Fitting a nanobody to a pentatricopeptide repeat protein

A surface that mixes charged side chains with nonpolar ones poses a chemical problem: a binder must cover the greasy parts without stranding a charge away from water. Here that surface is formed by helices and loops of a pentatricopeptide repeat-containing protein from the Pentapetalae, and the binder is a nanobody. All structures and effects on binding are a prediction model's estimates, not measurements.

Target sequence: MLFKGFIPDIVTYNCLIDGCCKTYRIGRALELFDDMGKKGCVPNRVTYNSFIRYYSAVNEIDKAVEMMRRMQNMNHGVPTSSSYTPIIHALCEAGRVLEAKNFLIELVDGGSVPREYTYKLVCDALDAAGESSLLDDELHRRVRNGIANRFRQVAQVKPIMTRKMFL

Starting nanobody: EVQLVESGGGLVQAGGSLRLFCAASGFNFSAAPMAWLRQAPGKRREWVALIKNDGSTEYADSVKDRFTISRDNAKNTVSLQMNSLKPEDTAIYFCARVFLGEAFLWGQGTQVTVSS

In silico complex, binder last:
Amino acid sequence: MLFKGFIPDIVTYNCLIDGCCKTYRIGRALELFDDMGKKGCVPNRVTYNSFIRYYSAVNEIDKAVEMMRRMQNMNHGVPTSSSYTPIIHALCEAGRVLEAKNFLIELVDGGSVPREYTYKLVCDALDAAGESSLLDDELHRRVRNGIANRFRQVAQVKPIMTRKMFL
Amino acid sequence: EVQLVESGGGLVQAGGSLRLFCAASGFNFSAAPMAWLRQAPGKRREWVALIKNDGSTEYADSVKDRFTISRDNAKNTVSLQMNSLKPEDTAIYFCARVFLGEAFLWGQGTQVTVSS
């Protein structure tokens, strides 16, 4: 039920879209996305990240990438670690390691710092494929420095089984 | 298409046992950590148990040593054995795929009711 004079705000749309994605009601999520556009509510990175996570989780990775590019092309937000991470993880799950490596490079070149687990996942996947040299020393140094700086500034994120299970 | 179907819920007396089942399809099950969640009336949805793709498990403190999560990758199923049930275990139980540290892709759930 929508409370703001029948014109939902961005937070309401994002909550509804995220709820639909998490229950695999993608058709309804896309209808809400279309409706927010018709109502003059501009999507933001949180909006697109719901779709990116959904399409990544169901191994429709090309659609996840398409949503990220749409966000960029429409000037609705700049992709960050939160946008790239679902795509990178899904590519690794699918054995598409070289594509995952390319997105990690794109993330870093765009000025974002990957999460340590994501960086390790790609490195381990490249090692298993015999392709560890495809990430050069300069990239490794930039990532390790960025992670070290972020770690000093950010409280440690707990596992999913402690604090993050709602909404 | 993605589908997660929970079953095995019902009414049981305190101290009793139930086994829940979840049949999964439409994603790479063997690569995915899986979880059971529950939502009691008027409460927020909370995690119950997690099983990773390597078979390792984690449990909420409130259910540790009473509940056991397991998976069968050949059948694409997850189960939750619930022993020594208490009235506070009364909830709708959801099976979910875990992705990026969040419970994801859950369905309608199965009701568990524990009477005193």
């Amino acid at each position: 039920m929508l409370f703001k004079g029948f014109i939902p705000d961005i937070v309401t749309y994002n909550c509804l879209i995220d709820g639909c994605c998490k229950t695999y009601r993608i058709g309804r999520a896309l209808e809400l996305f279309d409706d927010m556009g018709k109502k003059g509510c501009v999507p933001n990175r949180v909006t697109y990240n719901s779709f990116i996570r959904y399409y990544s989780a169901v191994n429709e990775i090309d659609k996840a990438v398409e949503m990220m590019r749409r966000m960029q092309n429409m000037n609705h937000g700049v992709p960050t670690s939160s946008s790239y991470t679902p795509i990178i993880h899904a590519l690794c799950e699918a054995g598409r390691v070289l594509e995952a490596k390319n997105f990690l490079i794109e993330l870093v070149d765009g000025g974002s710092v990957p999460r340590e687990y994501t960086y390790k996942l790609v490195c381990d996947a490249l090692d298993a494929a015999g392709e560890s040299s495809l990430l050069d020393d300069e990239l490794h140094r930039r990532v390790r420095n960025g992670i070290a700086n972020r770690f000093r500034q950010v409280a440690q994120v707990k596992p999913i089984m402690t604090r993050k299970m709602f909404l | 298409e993605v589908q997660l179907v929970e079953s095995g819920g019902g009414l049981v007396q305190a101290g009793g046992s139930l086994r829940l089942f979840c049949a999964a399809s439409g994603f790479n099950f063997s690569a995915a950590p899986m979880a059971w969640l529950r939502q009691a009336p008027g409460k927020r949805r909370e995690w119950v148990a997690l099983i990773k793709n390597d078979g390792s498990t984690e449990y909420a403190d409130s259910v540790k040593d009473r509940f056991t999560i397991s998976r069968d990758n050949a059948k694409n199923t997850v189960s939750l054995q619930m022993n020594s049930l208490k009235p506070e275990d009364t909830a709708i139980y959801f099976c979910a795929r875990v992705f990026l540290g969040e419970a994801f892709l859950w369905g309608q759930g199965t009701q568990v009711t524990v009477s005193s």

Residues are numbered sequentially along each chain, not by an antibody scheme. Every mutation is in the nanobody, and each mutant is compared with the parent, the best design so far.

The nanobody's Ala103, in the CDR3 loop, only grazes the target's Lys22. What does adding a hydroxyl with A103S do?

Result: The mutation is predicted to be very harmful, and the starting design remains the parent. The model finds no reliable binding position. So light a contact does not explain this, though the loop's shape may depend on this residue.

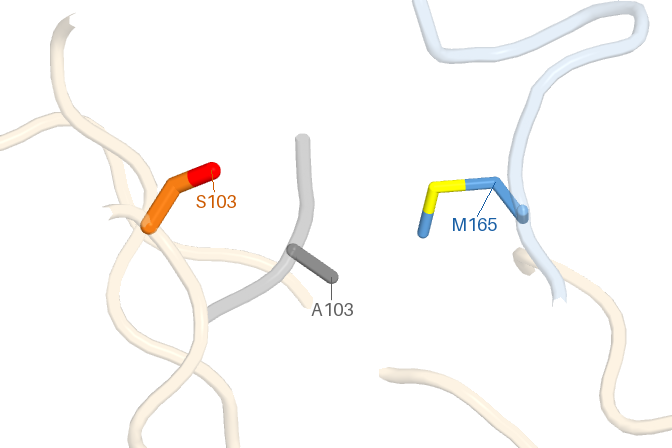
A103S overlaid on the parent's pose near the target's Met165, with the old side chain gray, the new one orange and target residues blue. Here and below, any dashes link polar atoms that lie close in one sampled model; some don't hold up in repeat predictions, and the text doesn't count them.

Phe104 of CDR3 rests against the target's Cys21, Lys22, Arg53, Tyr54 and Ala57. How does F104L fare?

Result: The mutant is predicted to bind worse and is dropped. The nanobody shifts, and Leu104 packs only against Lys22. A branched side chain may fit poorly where the flat ring lay.

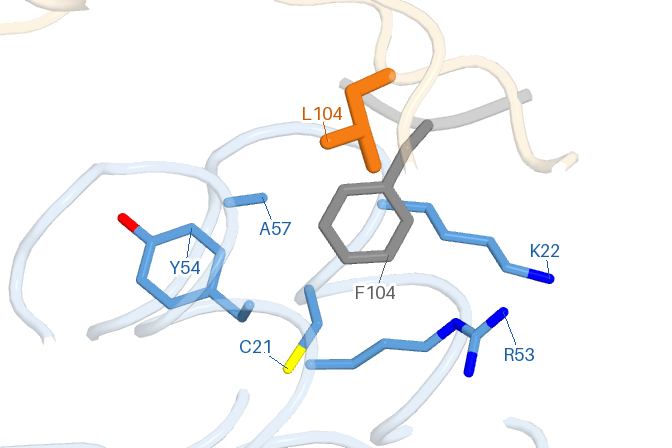
F104L with the target's Cys21, Lys22, Arg53, Tyr54 and Ala57.

Leu50 of CDR2 touches the target's Met161, Phe104 covers the patch just described, and Leu105 forms a backbone hydrogen bond with the target's Lys22. What follows from combining L50D, F104A and L105I?

Result: Predicted binding is much worse, with no dependable placement, so the parent stays. A carboxylate beside methionine could be costly, but the three mutations are not separated here.

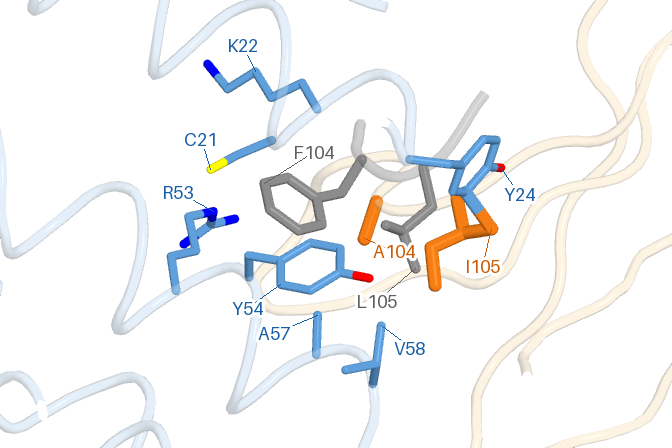
F104A and L105I among target residues including Lys22, Tyr24, Tyr54 and Ala57.

What about F104A alone, which cuts the ring lying across the target's Lys22, Arg53 and their neighbors down to a methyl group?

Result: It is predicted to be harmless but no improvement, so it is not kept. Ala104 just brushes Cys21, Lys22 and Ala57. The target's Lys22 loses its salt bridge to Glu102 and its hydrogen bond to Leu105, while the nanobody's Trp47 gains packing on the target's Phe166, perhaps in compensation. The ring seems dispensable, so leucine's problem is more likely shape than lost bulk.

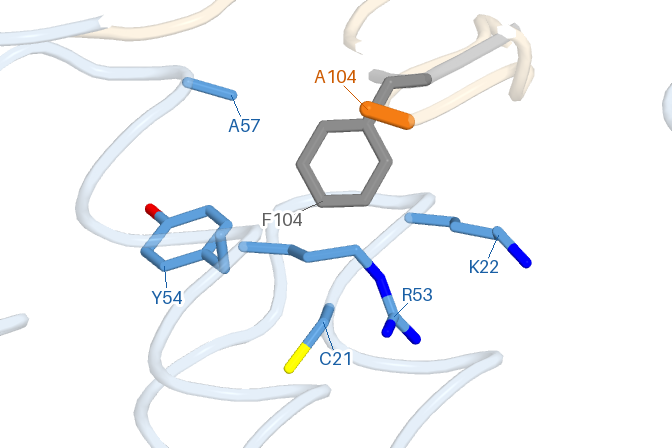
F104A beside the target's Cys21, Lys22, Arg53, Tyr54 and Ala57.

In CDR1, Ala31 makes only glancing contact with the target's Glu93. What is the effect of A31I?

Result: The mutation is predicted to be helpful, and this mutant becomes the parent. Ile31 packs against Glu93, and the nanobody's Trp106 gains contact with the target's Ala57. Glutamate has nonpolar carbons behind its charged tip, which the longer side chain plausibly covers.

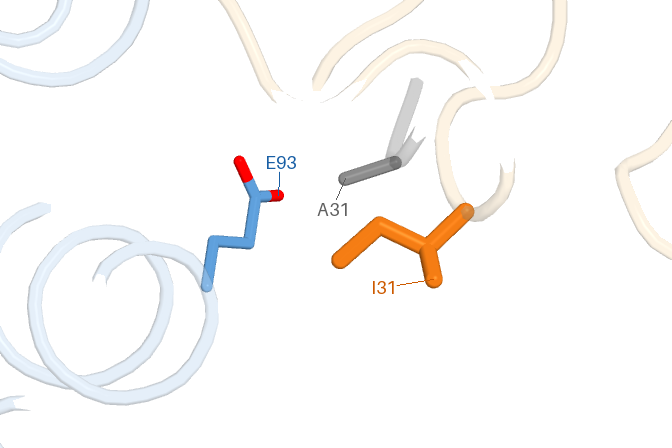
A31I next to the target's Glu93.

Pro33, also in CDR1, has no lasting contact with the target. How does the design respond to P33D?

Result: This mutant is predicted to bind much worse and is discarded. It cannot be placed with confidence. No lost contact accounts for that, though replacing a rigid proline with a charged residue may unsettle the loops in this parent.

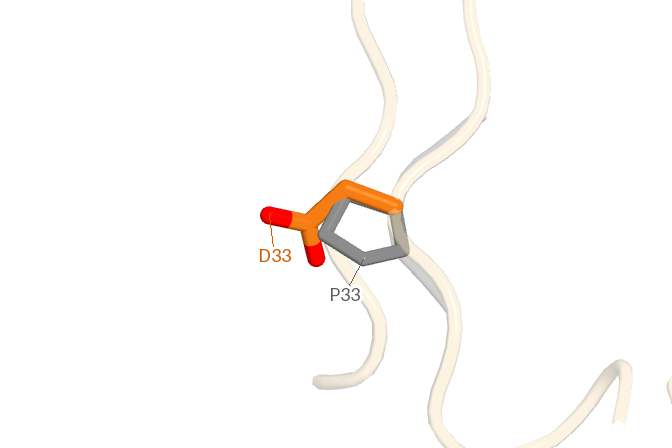
P33D overlaid on the parent's pose, with no target residue near enough to draw.

Phe99 of CDR3 lies against the target's Ser56, Ala57, Pro86 and His89. What comes of enlarging the ring with F99W?

Result: The change is predicted to be harmful, so phenylalanine stays. Trp99 keeps those partners and also reaches Ala90 and Glu93, but the nanobody shifts. The larger ring may fit only by displacing the rest of the interface, so touching more residues need not help.

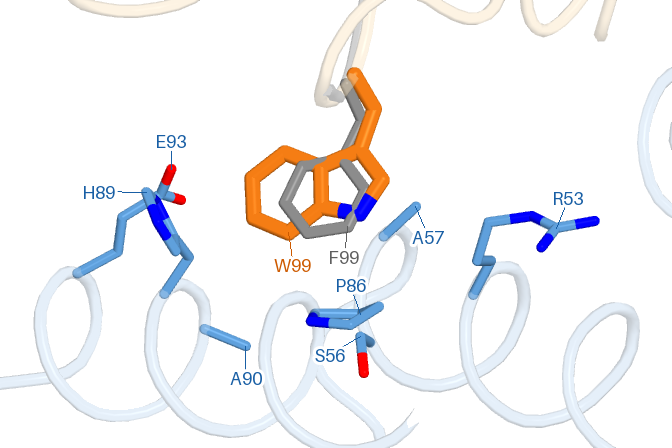
F99W amid target residues including Ser56, Ala57, Pro86, His89 and Glu93.

Tyr59 of CDR2 has no steady partner, Ala103 grazes the target's Lys22, and Phe104 now packs on the target's Lys22, Arg53 and Ala57. How do Y59A, A103L and F104R perform together?

Result: The combination is predicted to be very harmful and is set aside. No trustworthy pose emerges. Arg104 could be repelled by Lys22 and Arg53, although either other mutation might be responsible.

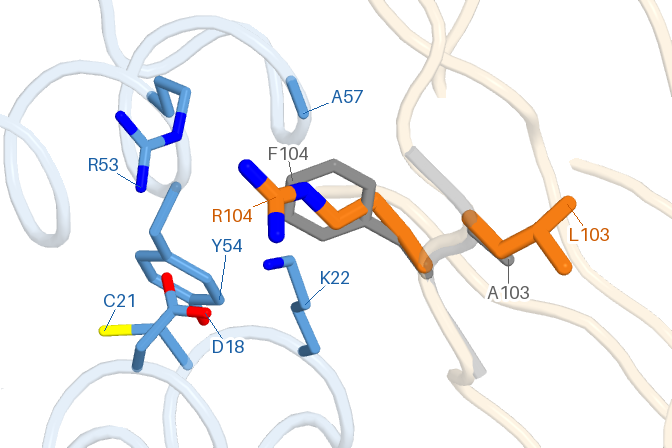
F104R and A103L overlaid on the parent's pose near the target's Asp18, Lys22, Arg53 and Tyr54.

Ile31 packs against the target's Glu93. What happens when I31N puts a polar amide of similar size there?

Result: The mutant is predicted to bind far worse, with no convincing position on the target, and Ile31 is retained. Since alanine works less well than isoleucine and asparagine worse still, this position probably rewards nonpolar bulk over hydrogen bonding.

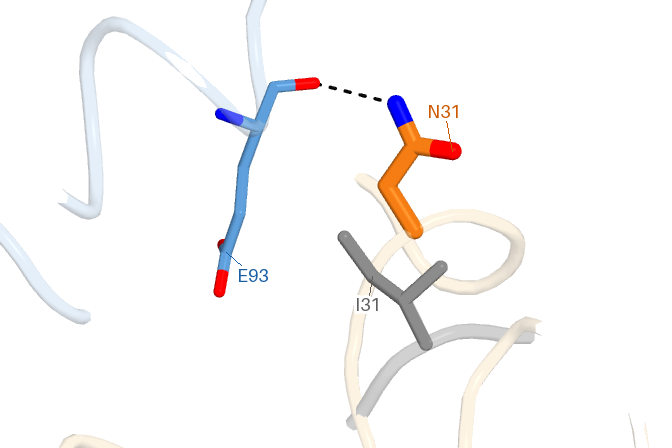
I31N beside the target's Glu93.

Within CDR3, Leu100 packs on the target's Thr85, Pro86 and His89, Gly101 has no stable contact, and Ala103 skims the target's Lys22. What is the joint effect of L100I, G101W and A103Y?

Result: Predicted binding falls sharply, and the parent is unchanged. Ile100 keeps leucine's partners, Trp101 reaches Tyr117 and Phe166, and Tyr103 finds no steady contact. The nanobody moves and Arg97 gains packing on the target's Ala57, but Val2 loses a backbone hydrogen bond to the target's Tyr24, while Glu102 and Trp106 lose packing. The added bulk may distort the loop, though no single mutation can be blamed.

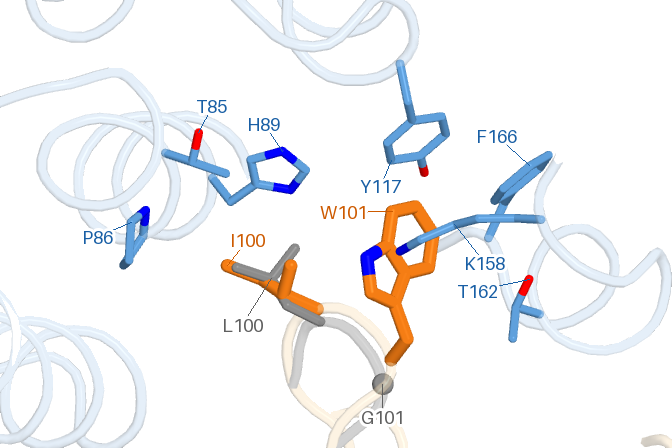
L100I and G101W with target residues including Thr85, Pro86, His89, Tyr117 and Phe166.

How does L100F alone do, placing a ring where leucine meets the target's Thr85, Pro86 and His89?

Result: It is predicted to be strongly harmful and is not adopted. The model cannot settle on a pose. This spot may suit a compact aliphatic side chain better than a broad, rigid ring.

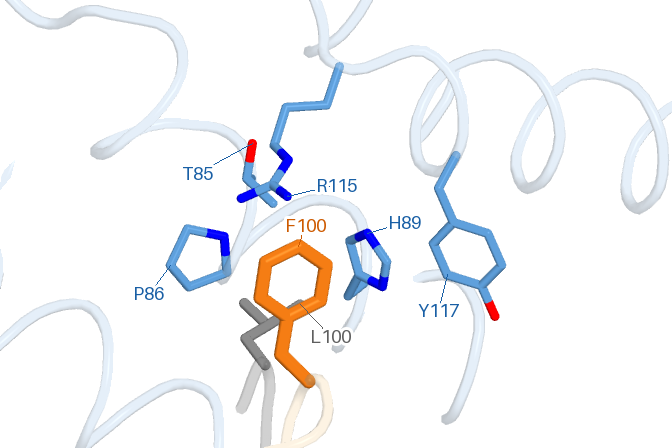
L100F near the target's Thr85, Pro86, His89, Arg115 and Tyr117.

Phe99 and Leu100 share the target's Pro86 and His89, while Gly101 has no regular partner. What do F99W, L100I and G101E do as a set?

Result: The mutant is predicted to bind much worse, so the parent stands. Ile100 again holds leucine's contacts, but Trp99 loses His89, and Glu101 only brushes Arg115, Tyr117, Ile160 and Met165. In the shifted pose Leu105 gains packing on the target's Lys22 and Tyr24, while the Val2 hydrogen bond and Glu102 salt bridge vanish. F99W is unfavorable alone and may contribute, as may the loss of glycine's flexibility.

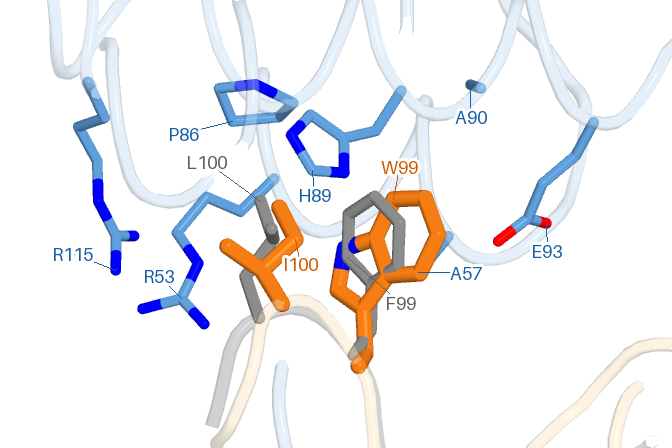
F99W and L100I among target residues including Ala57, Pro86, His89 and Arg115.

Leu105 bonds to the target's Lys22 through its backbone. What does L105D, an acid near that lysine, bring about?

Result: The mutation is predicted to be very harmful and is rejected. The nanobody takes a different pose, in which Asp105 has no steady target contact. The position probably needs a nonpolar side chain to keep this stretch seated, and a nearby opposite charge does not guarantee a salt bridge.

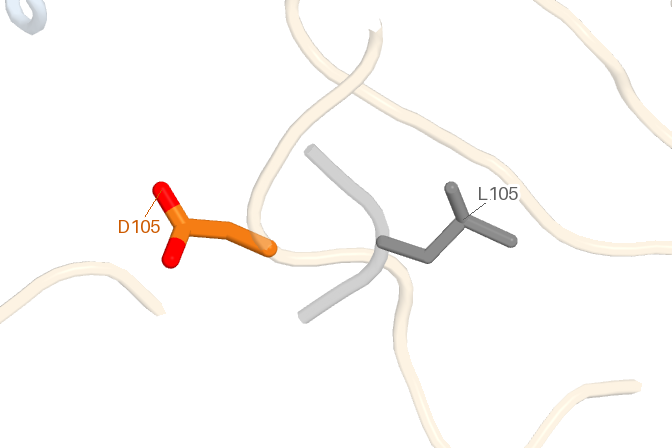
L105D with the old binder overlaid on the new pose and no target residue close enough to draw.

L100Y replaces the leucine on the target's Thr85, Pro86 and His89 with a hydroxyl-bearing ring. How does it compare with the parent?

Result: Binding is predicted to be far worse, and Leu100 stays. As with phenylalanine, there is no reliable placement, which suggests that the ring itself is the difficulty.

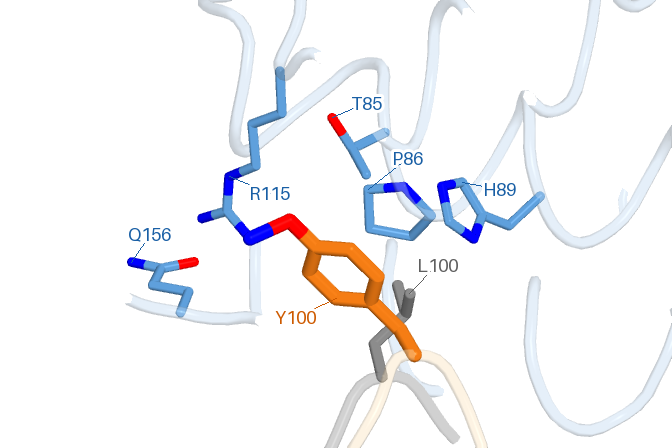
L100Y near the target's Thr85, Pro86, His89, Arg115 and Gln156.

Ala103 lightly touches the target's Lys22. What does a negative charge, introduced by A103E, do here?

Result: This mutant is predicted to bind worse and is not carried forward. Glu103 makes no lasting contact, and the hydrogen bond from Val2 to the target's Tyr24 disappears. The smaller serine does more damage, so size alone cannot explain the preference for alanine.

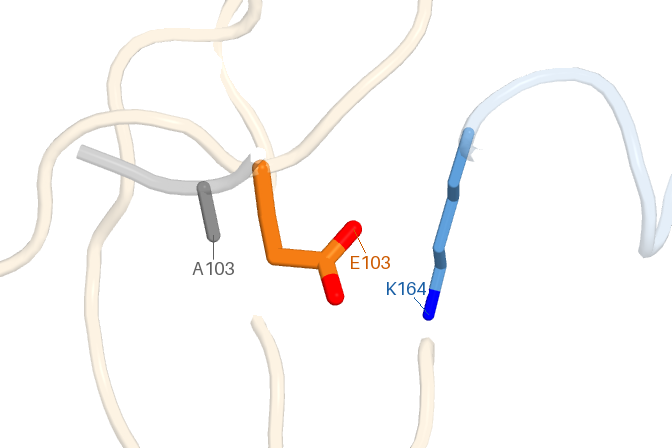
A103E with the target's Lys164.

Pro33 has no steady contact, Phe104 rests on the target's Lys22, Arg53 and Ala57, and Leu105 bonds to the backbone of that lysine. What happens when P33D, F104A and L105I are combined?

Result: The mutant is predicted to bind much better and becomes the parent, carrying Ile31 with it. Asp33 has no steady partner, Ala104 skims Cys21, Lys22 and Ala57, and Ile105 packs on Lys22 and Tyr54. The nanobody shifts, giving up the Val2 hydrogen bond and Glu102's hold on Lys22. In exchange, its Leu4 and Asn28 form backbone hydrogen bonds to the target's Tyr24 and Asn59, respectively, and its Phe27 packs on the target's Val58.

Removing the ring may let Ile105 and CDR1 settle closer. Yet P33D alone is predicted to be very harmful, F104A alone is neutral in the starting design, and F104A with L105I does badly alongside L50D. The gain can be credited only to the combination in this parent.

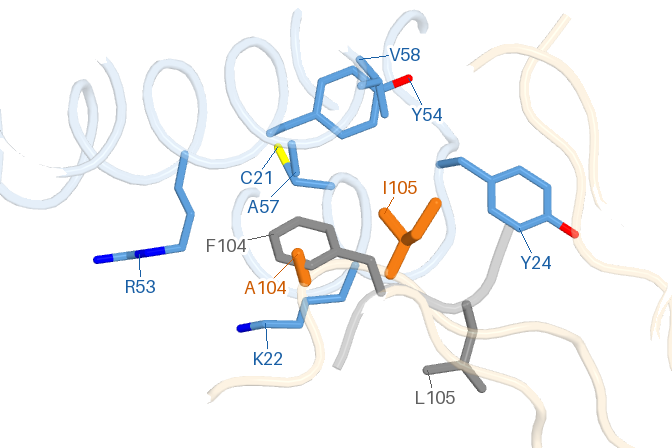
F104A and L105I with target residues including Lys22, Tyr24, Tyr54 and Val58.

Phe27 now packs on the target's Val58, Glu58 of CDR2 grazes the target's Pro159, Ile160 and Met161, and Ala104 skims the target's Cys21, Lys22 and Ala57. How do F27L, E58D and A104I fare?

Result: Together they are predicted to be very harmful, and the parent is kept. Leu27 and Asp58 have no steady contacts, and Ile104 touches no more than alanine does. The Glu102 salt bridge returns as the pose shifts, but the Leu4 and Asn28 hydrogen bonds go, along with Ile105's packing on Lys22. The shorter residue at 27 or the branching at 104 could be responsible, though neither is isolated.

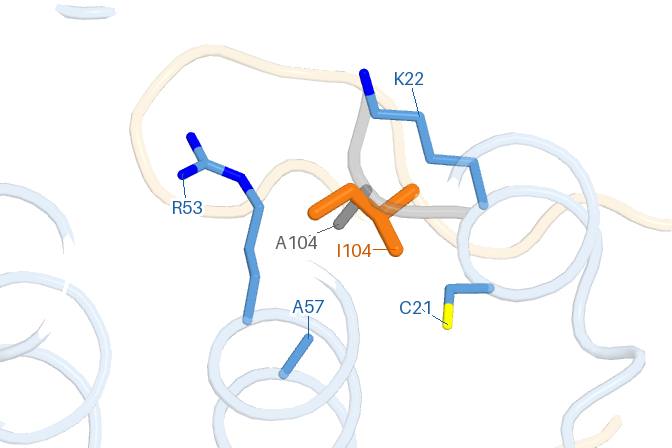
A104I beside the target's Cys21, Lys22, Arg53 and Ala57.

The best design overall carries A31I, P33D, F104A and L105I. It is predicted to bind much better than the starting nanobody, with a confidently modelled interface.

Final sequence: EVQLVESGGGLVQAGGSLRLFCAASGFNFSIADMAWLRQAPGKRREWVALIKNDGSTEYADSVKDRFTISRDNAKNTVSLQMNSLKPEDTAIYFCARVFLGEAAIWGQGTQVTVSS

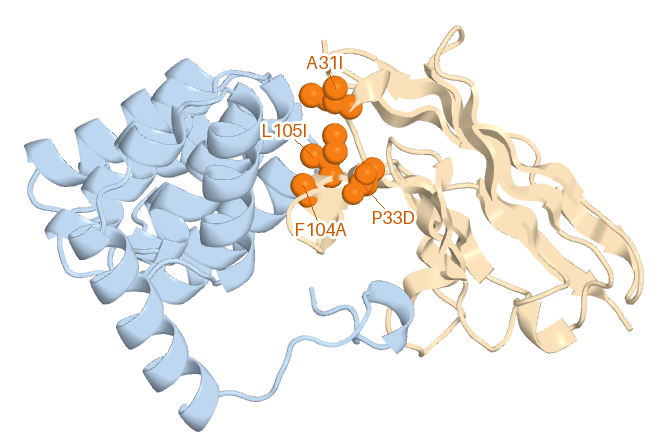
The whole final complex, with the target pale blue, the nanobody pale orange and side chains that differ from the start as orange spheres.

For this target, the predictions favor well-fitted nonpolar side chains supported by backbone hydrogen bonds. At the core, the nanobody's Phe99 and Leu100 cover the target's Pro86 and His89, while its Arg97 and Ile31 meet the target's Glu93 by salt bridge and packing, respectively. On one flank, a small Ala104 accompanies Ile105 against the target's Lys22 and Tyr54, Phe27 covers its Val58, and Leu4, Asn28 and Trp106 supply backbone bonds. On the other, Trp47 and Leu50 meet the target's Ile160, with Trp47 also on its Met161 and Met165, although their individual worth is untested.

The predictions also favor keeping Gly101 and Ala103, and taking Asp33 only with its companion mutations. They argue against tryptophan at 99, aromatic rings at 100, leucine at 104, and the polar replacements tried at 31, 103 and 105. Despite the target's exposed charges, shape and nonpolar fit appear to count for more than adding opposite charges.